The target is the N-acetyltransferase GCN5 from Salinisphaera hydrothermalis.

Target sequence: MPGDQTVSITRVPAAERALIHDLYPTYIEAMSAFVSVPTTADGALRFDPAWQEPHHHPYAIRCGQHLAGFALLRPAAADTGIHDMGQFFVRPEYRRAGVGERAARLCLAAHPGHWQIRVLLNNQPALSFWEHVIAAATGGTYTATQEFDEDLRMQFFRFAC

Starting binder sequence: MTYDELFEALFDPERLREYLRQHFSPEVAEEMVEIVERALASGEEEFRGQMQRMREVKARVTDPKQREIVEAVLSQMRAILMLSFPMGTQVV

In silico complex, binder last:
């Protein structure tokens, strides 16, 4: 049974946040295909709300025992009770066999209720991915609207599950 | 100043001020530095408010080079916002 490819999510405590921060250069490089980000965005890591603010949930995504990515859940806005997928990253090596989809489903299952997920409109892989995940999780009962967030055009998925 | 150099300058008020004074009046340059400083010292709501203040600066500026610089600063602030207060950034 070595090599069990079970996908899991595990909360990362503040003392272990380097686990996620060490993936940031790879994550930032991948995001540069969709939005202008500097190659030296390490300065942005000065803000650490995932471990400093209430109702934030930083998860490591694992495939078997291997780190496959991370998910940083947050509230959509203060005091709303609405969940949001702030950041979601699957390492290139694990973008097969539905690792991302299984991780996303685990996140939704761990936090039932109302959700908002924002996706950059030019990020077609993420748009297709979230539409698929959300449709499956809700039986097709969700809204999808195009809205701006700080002058970035985004698709806003809103649903309950 | 390159895109990466500008990003680094956002975290160095003296360097940012020196650069902006090459292109803007002392009054406008100081306003822009204050906007960035307040944004970086604040949580998400205040950061977004400071971005709106910077958009108002852009609205008052007509010189194409000056508008390009304000837009570059706004683009950098937006990147900081997205990475610091996670929203809408997924790689699958």
């Amino acid at each position: 049974m070595p090599g069990d490819q079970t996908v899991s999510i595990t909360r990362v405590p503040a003392a272990e946040r380097a686990l996620i921060h060490d993936l940031y250069p790879t994550y930032i490089e991948a995001m540069s295909a969709f939005v202008s980000v500097p190659t030296t965005a390490d300065g942005a890591l000065r803000f650490d709300p995932a471990w400093q603010e209430p109702h934030h949930h930083p998860y490591a995504i694992r495939c078997g025992q291997h780190l496959a990515g991370f998910a940083l859940l947050r509230p959509a806005a203060a005091d709303t009770g609405i969940h949001d997928m702030g950041q979601f990253f699957v390492r290139p090596e694990y973008r097969r066999a539905g690792v991302g989809e299984r991780a996303a489903r685990l996140c939704l299952a761990a936090h039932p209720g109302h959700w908002q997920i924002r996706v950059l409109l030019n990020n077609q892989p993420a748009l297709s991915f979230w539409e698929h995940v959300i449709a499956a999780a809700t039986g097709g009962t969700y809204t999808a609207t195009q809205e701006f967030d700080e002058d970035l055009r985004m698709q806003f998925f809103r649903f309950a599950c | 100043m390159t895109y990466d150099e500008l990003f680094e300058a956002l975290f160095d008020p003296e360097r940012l001020r020196e650069y902006l004074r090459q292109h803007f009046s002392p009054e406008v340059a100081e306003e822009m530095v204050e906007i960035v400083e307040r944004a970086l010292a604040s949580g998400e709501e205040e950061f977004r408010g400071q971005m709106q203040r910077m958009r108002e600066v852009k609205a008052r500026v007509t010189d194409p080079k000056q508008r390009e610089i304000v837009e570059a600063v706004l683009s950098q602030m937006r990147a900081i916002l997205m990475l610091s207060f996670p929203m809408g950034t997924q790689v699958v």

Every structure and every effect on binding described here is a computational prediction, not a measurement.

Does swapping the binder's glutamate 8 to tyrosine, leucine 40 to lysine and glutamine 90 to leucine hurt binding? Yes, it is predicted to, so the starting design remains the incumbent. Tyr8, in the first helix, gains a hydrogen bond to the backbone of target Thr40. However, Lys40, in the third helix, loses leucine's contact with target Phe47, and Leu90, in the terminal strand, cannot make glutamine's hydrogen bond to the backbone of target Arg118. Either loss could outweigh the gain.

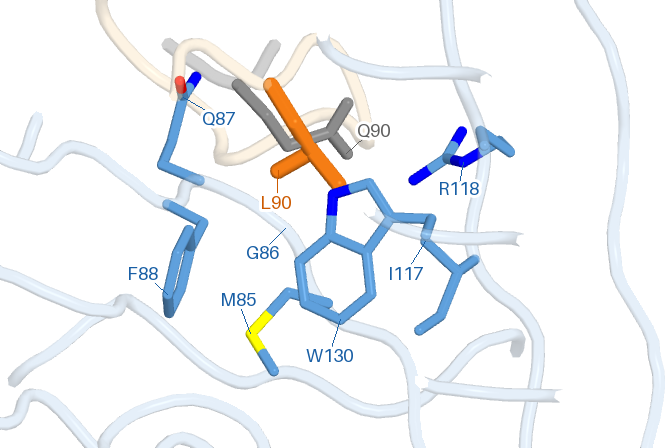
Glutamine 90 to leucine near target Phe88, Arg118 and Trp130, with the old side chain gray, the new one orange and target residues blue. Dashes in these pictures mark polar contacts in a single prediction; a bond that most other predictions lack is treated as absent in the text.

Is binding better after phenylalanine 11 to alanine, leucine 40 to phenylalanine and serine 42 to glutamate, or not? Not better; it is predicted to be unchanged, and the incumbent stays. Shrinking position 11 in the first helix gives up most of its contact with target Gly43 and Arg46, while Phe40 reaches Arg46 as well as target Phe47, perhaps compensating. Loop position 42 only grazes the target either way.

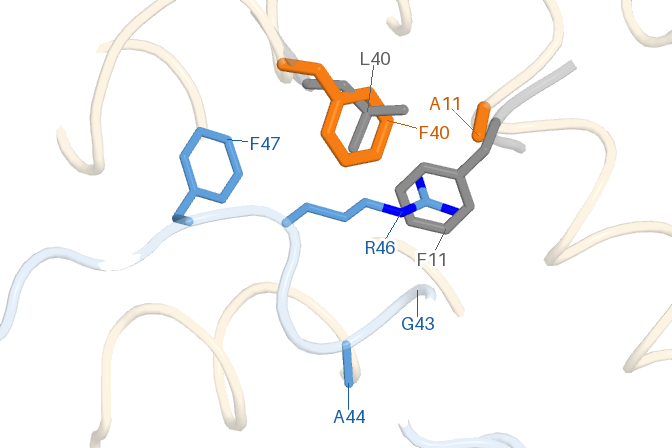
Leucine 40 to phenylalanine and phenylalanine 11 to alanine, near target Gly43, Arg46 and Phe47.

Relative to the incumbent, would leucine 83 to phenylalanine be expected to raise or lower binding? Raise it, most likely, and this mutant takes over. In the fifth helix, leucine touches target Ile28 and Ala44, whereas the ring reaches target Tyr27, Met31, Val37 and Leu45. Both hydrogen-bond through their backbone to target Gln87. The larger side chain may fill this hydrophobic pocket better in this setting.

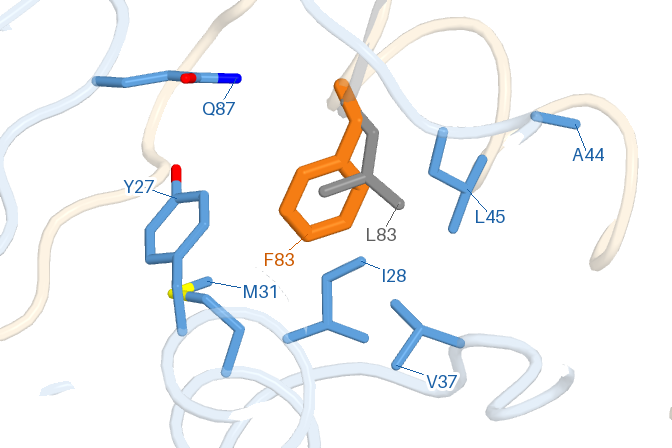
Leucine 83 to phenylalanine among target Tyr27, Ile28, Met31, Val37 and Leu45.

What is the predicted consequence of aspartate 4 to glutamine, glutamate 44 to aspartate and serine 84 to glutamate? Decline. It is a steep one, and the incumbent holds. In the first helix, position 4 shifts its hydrogen bonds from target Thr39 to Thr40. Asp44, in the fourth helix, keeps the salt bridge to target Arg74. Glu84, in the fifth, gains hydrogen bonds to the backbone of target Arg46 and Phe47. Burying its charge may be costly, but the contacts identify no clear culprit.

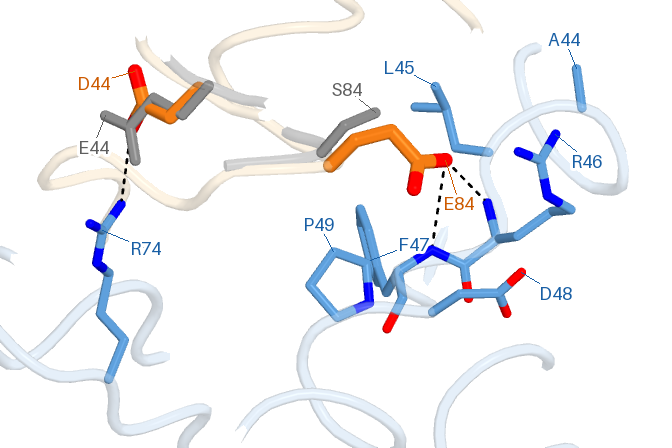
Serine 84 to glutamate and glutamate 44 to aspartate, near target Arg46, Phe47 and Arg74.

What verdict would you give proline 86 to glycine? Favourable; predicted binding goes up, making this the incumbent. The residue sits in the loop leading to the binder's terminal strand. Glycine gives up proline's contacts with target Gly86 and Gln87 but keeps the backbone hydrogen bond to target Arg74. Its small size and flexibility may let the loop settle more comfortably.

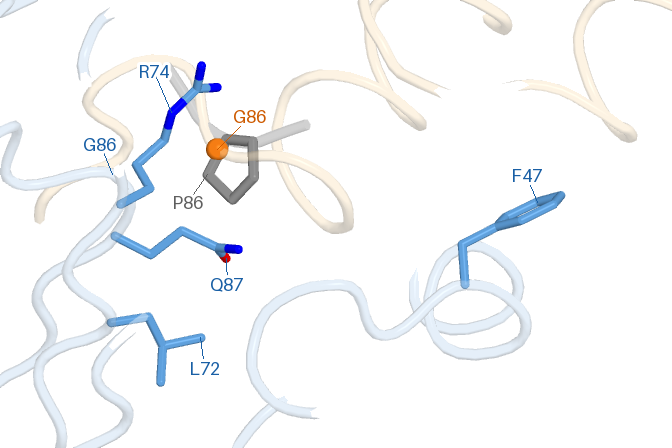
Proline 86 to glycine beside target Arg74, Gly86 and Gln87.

How would you describe the impact of glutamate 44 to alanine? Strongly negative, most likely, so the swap is dropped. Alanine has neither the reach nor the charge to keep the salt bridge with target Arg74. Since it is the only swap, the result suggests that this charge pair matters greatly.

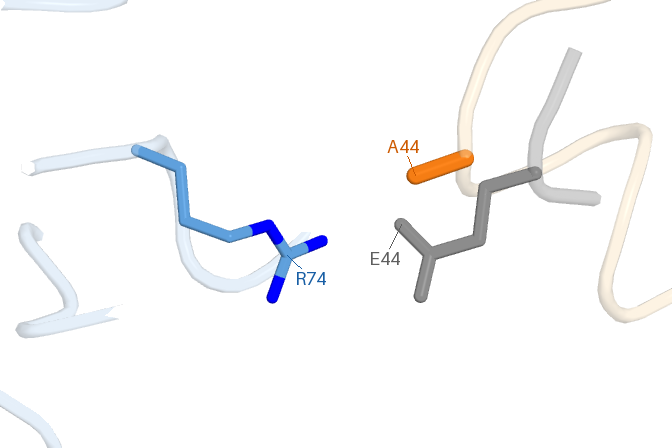
Glutamate 44 to alanine opposite target Arg74.

Does the mutant with phenylalanine 7 to methionine, methionine 82 to arginine and glutamine 90 to glutamate lose binding? Yes, heavily, by prediction, and it is set aside. Met7 trades the ring's contacts with target Pro38, Thr40 and Ala41 for Thr39 alone. Arg82 brings a charge against hydrophobic target Val35 and Leu152. Glu90 loses hydrogen bonds to target Trp130 and the backbone of Arg118. Any of these could contribute.

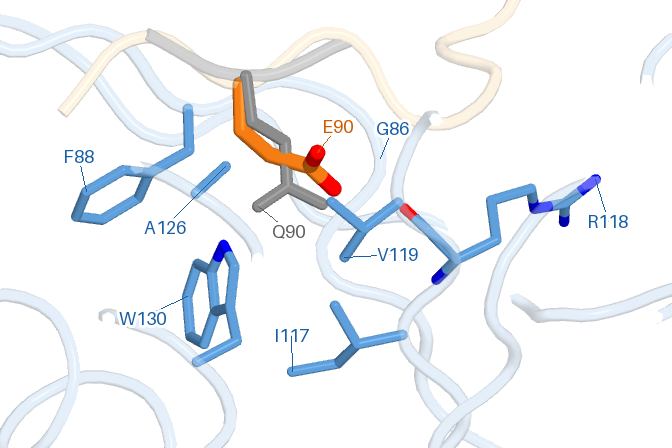
Glutamine 90 to glutamate near target Phe88, Arg118 and Trp130.

Is binding better after tyrosine 3 to asparagine, methionine 87 to leucine and glycine 88 to alanine, or not? Not. It is predicted to be worse, leaving the incumbent in place. Asn3, in the first helix, loses the ring's contact with target Pro38. In the loop, Leu87 and Ala88 both add contacts with target Arg118 and Met154, but position 88 loses its backbone hydrogen bond to target Gly86. The extra contact apparently does not repay the losses.

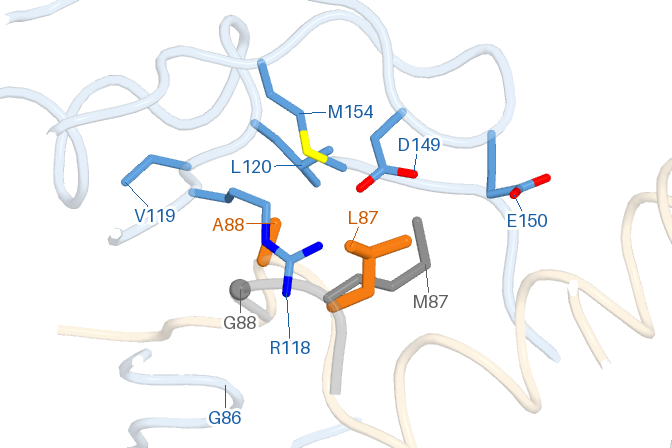
Methionine 87 to leucine and glycine 88 to alanine, near target Gly86, Arg118 and Met154.

Would arginine 78 to lysine be expected to raise or lower binding relative to the incumbent? Lower it, most likely, so arginine stays. Both fifth-helix side chains form a salt bridge with target Asp151, but only arginine also lies against that residue and target Leu152. Its broad, flat tip seems to supply something that charge alone does not.

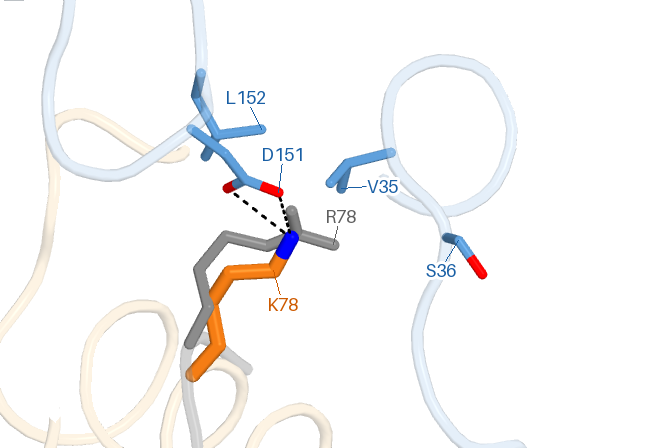
Arginine 78 to lysine beside target Asp151 and Leu152.

What verdict sums up the prediction for phenylalanine 7 to glutamine, phenylalanine 11 to leucine and phenylalanine 85 to serine? Decline. The incumbent keeps its place. Gln7 hydrogen-bonds to the backbone of target Thr39 but leaves Thr40 and Ala41. Leu11 moves from target Arg46 and Phe47 to Asp42, and Ser85, ending the fifth helix, loses target Pro49. Removing so much aromatic surface is a plausible cause, though no ring can be singled out.

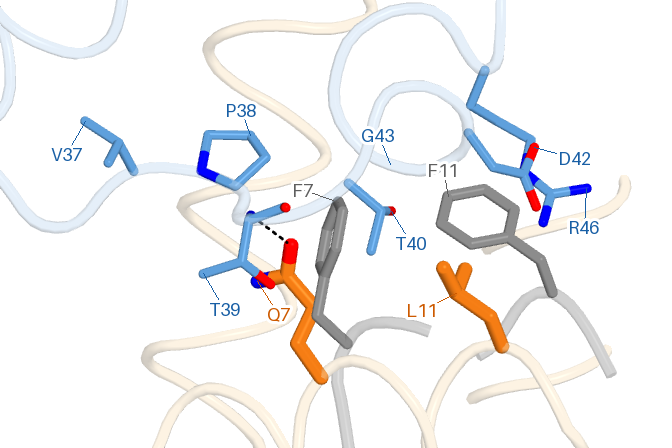
Phenylalanine 7 to glutamine and phenylalanine 11 to leucine, near target Pro38, Thr39, Asp42 and Arg46.

What verdict would you give glutamate 44 to tryptophan, methionine 87 to tyrosine and valine 92 to leucine? Unfavourable; predicted binding falls sharply, and none is kept. Tyr87 gains hydrogen bonds to target Arg118 and Asp149, while Leu92, at the chain's end, slips off target Pro125 and Ala126. Trp44 rests against target Arg74 without a salt bridge. That loss is a likely contributor, given the result with alanine.

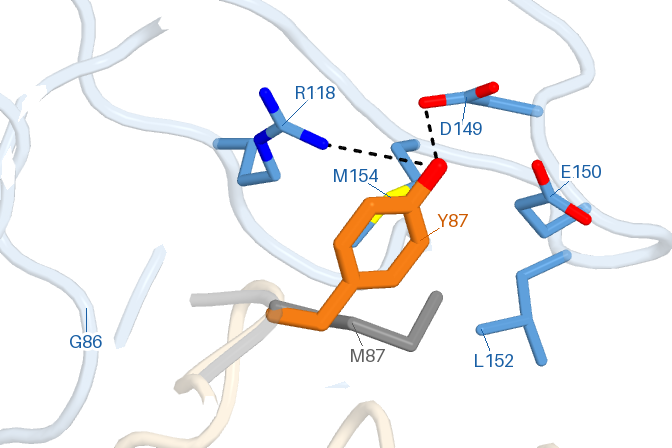
Methionine 87 to tyrosine near target Arg118, Asp149, Glu150 and Met154.

How would you describe the impact of phenylalanine 83 to leucine? Negligible, most likely, and the incumbent keeps phenylalanine. Leucine leaves target Tyr27, Val37 and Ala41 but still meets Tyr24, Ile28 and Met31, adding Pro38 and Ala44. The ring's earlier advantage thus seems to depend on context: with glycine now at binder position 86, either hydrophobic residue serves.

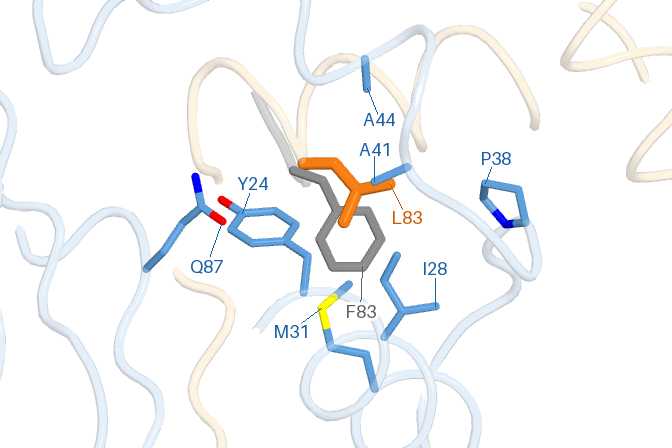
Phenylalanine 83 to leucine among target Tyr24, Ile28, Met31 and Ala44.

Does tyrosine 3 to tryptophan hurt binding? No, predicted binding is essentially unchanged, and so is the incumbent. The larger ring covers target Ser36 and Val37 as well as Pro38, but extra coverage of this loop brings no evident benefit.

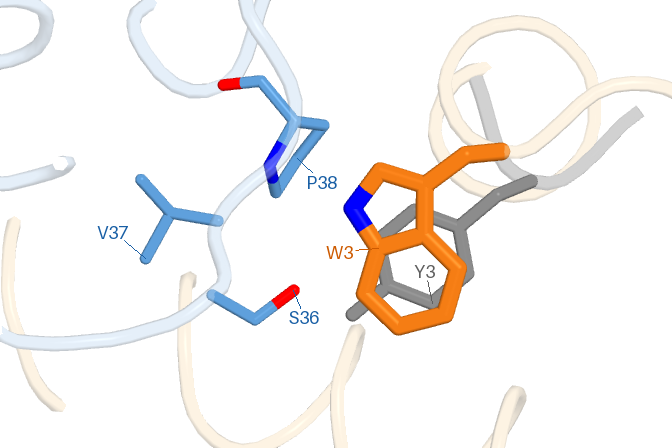
Tyrosine 3 to tryptophan against target Ser36, Val37 and Pro38.

Is binding better after tyrosine 3 to phenylalanine, glutamate 37 to serine and glutamine 76 to glycine, or not? Better, yes, by prediction, and all three swaps enter the incumbent. Phe3 adds target Val37 to its contact with Pro38. Position 37, in the third helix, has no lasting contact either way, and Gly76, in the fifth, loses a faint touch on target Pro38. No swap can take the credit alone, especially as tryptophan also reaches Val37 without benefit.

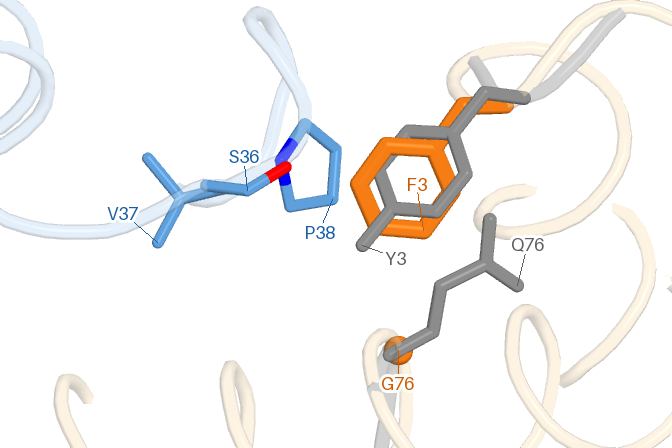
Tyrosine 3 to phenylalanine and glutamine 76 to glycine, near target Ser36, Val37 and Pro38.

Would glycine 86 to isoleucine be expected to raise or lower binding? Lower it greatly, most likely, so glycine stays. The backbone hydrogen bond to target Arg74 disappears, and isoleucine meets target Asp149 and Met154 instead. The binder shifts its pose, losing first-helix contacts with target Val37, Pro38 and Thr39. A branched side chain apparently does not fit the original arrangement.

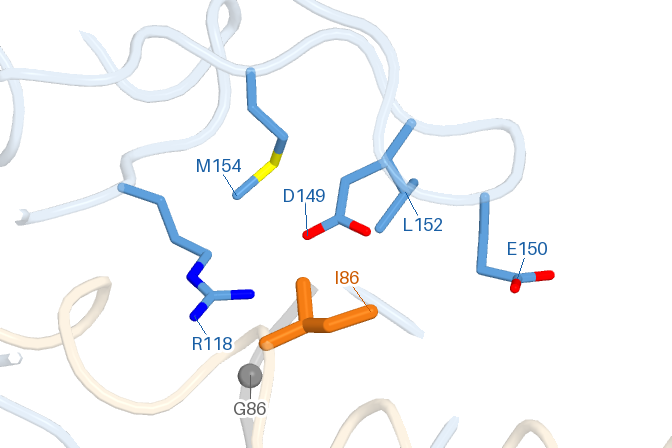
Glycine 86 to isoleucine near target Asp149 and Met154, with the old binder laid onto the new pose.

What is predicted for binding after methionine 87 to glutamate? Decline. The incumbent stands. Methionine lies against target Asp149 and Glu150, whereas glutamate forms salt bridges with target Arg74 and Arg118 but brings its negative charge close to Asp149. Repulsion and lost packing may outweigh the new pairs.

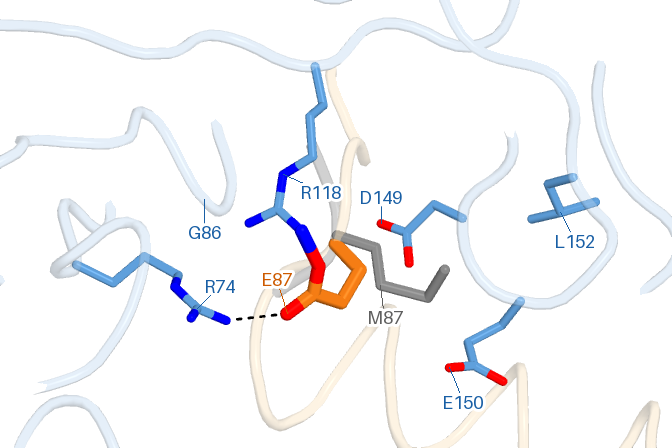
Methionine 87 to glutamate among target Arg74, Arg118, Asp149 and Glu150.

What verdict would you give glutamate 71 to asparagine? Neutral; predicted binding is flat, and the swap is not adopted. This fifth-helix position makes no persistent contact with the target in either form, which probably explains why its charge matters little.

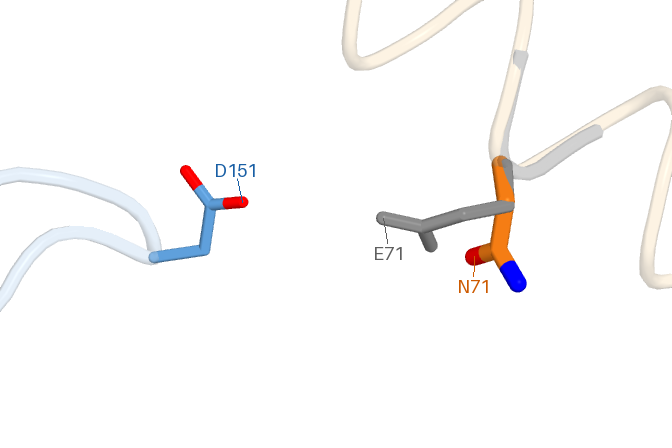
Glutamate 71 to asparagine, shown with target Asp151.

How would you describe the impact of glycine 86 to phenylalanine? Strongly negative, most likely, and the incumbent survives. The ring reaches target Pro49, but the backbone hydrogen bond to target Arg74 is lost, as with isoleucine. Proline and glycine both keep that bond, suggesting that bulk here pushes the loop out of position.

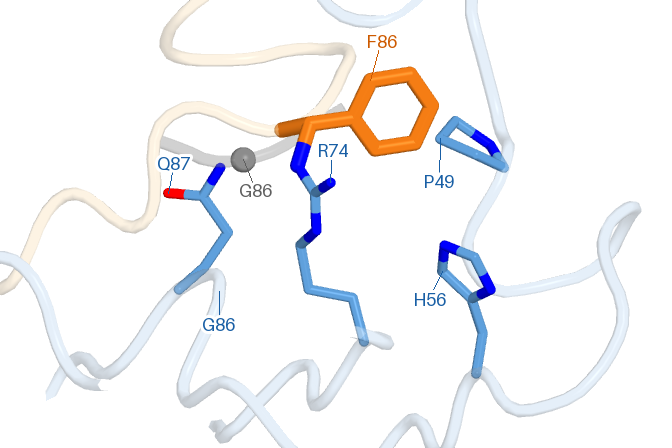
Glycine 86 to phenylalanine near target Pro49, Arg74 and Gln87.

The best design overall carries tyrosine 3 to phenylalanine, glutamate 37 to serine, glutamine 76 to glycine, leucine 83 to phenylalanine and proline 86 to glycine. It is predicted to bind far better than the starting design, with a confidently modelled interface.

Final binder sequence: MTFDELFEALFDPERLREYLRQHFSPEVAEEMVEIVSRALASGEEEFRGQMQRMREVKARVTDPKQREIVEAVLSGMRAILMFSFGMGTQVV

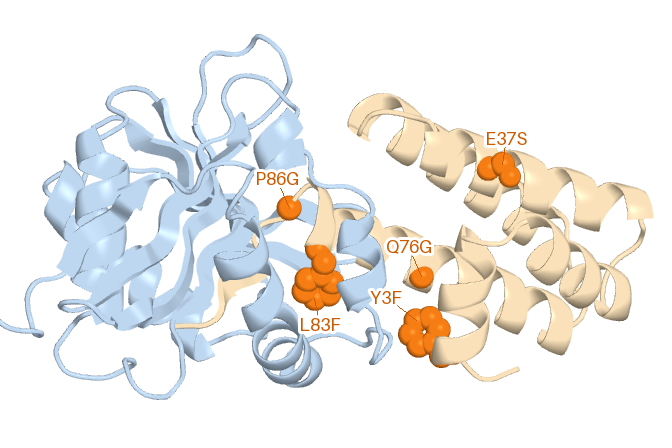
The final complex, with the target pale blue, the binder pale orange and side chains that differ from the start as orange spheres.

The predictions favour a binder with glutamate at 44 to pair with target Arg74, glycine at 86 to preserve the backbone hydrogen bond to that same arginine, and arginine at 78 against target Leu152. Position 83 suits phenylalanine or leucine in the pocket around target Tyr24, Ile28 and Met31, and position 87 fares better with methionine than with glutamate. The binder's terminal strand pairs with the backbone of target Gly86, Phe88 and Val90 through Thr89 and Val91, neither of which is varied.

Evidence from combined swaps more tentatively favours aromatic rings at binder positions 3 and 7 along the target loop around Pro38, glycine at 88 and glutamine at 90. The changes to avoid are bulk at 86, loss of the acid at 44, lysine at 78 and a negative charge at 87 beside target Asp149, even when they offer new contacts.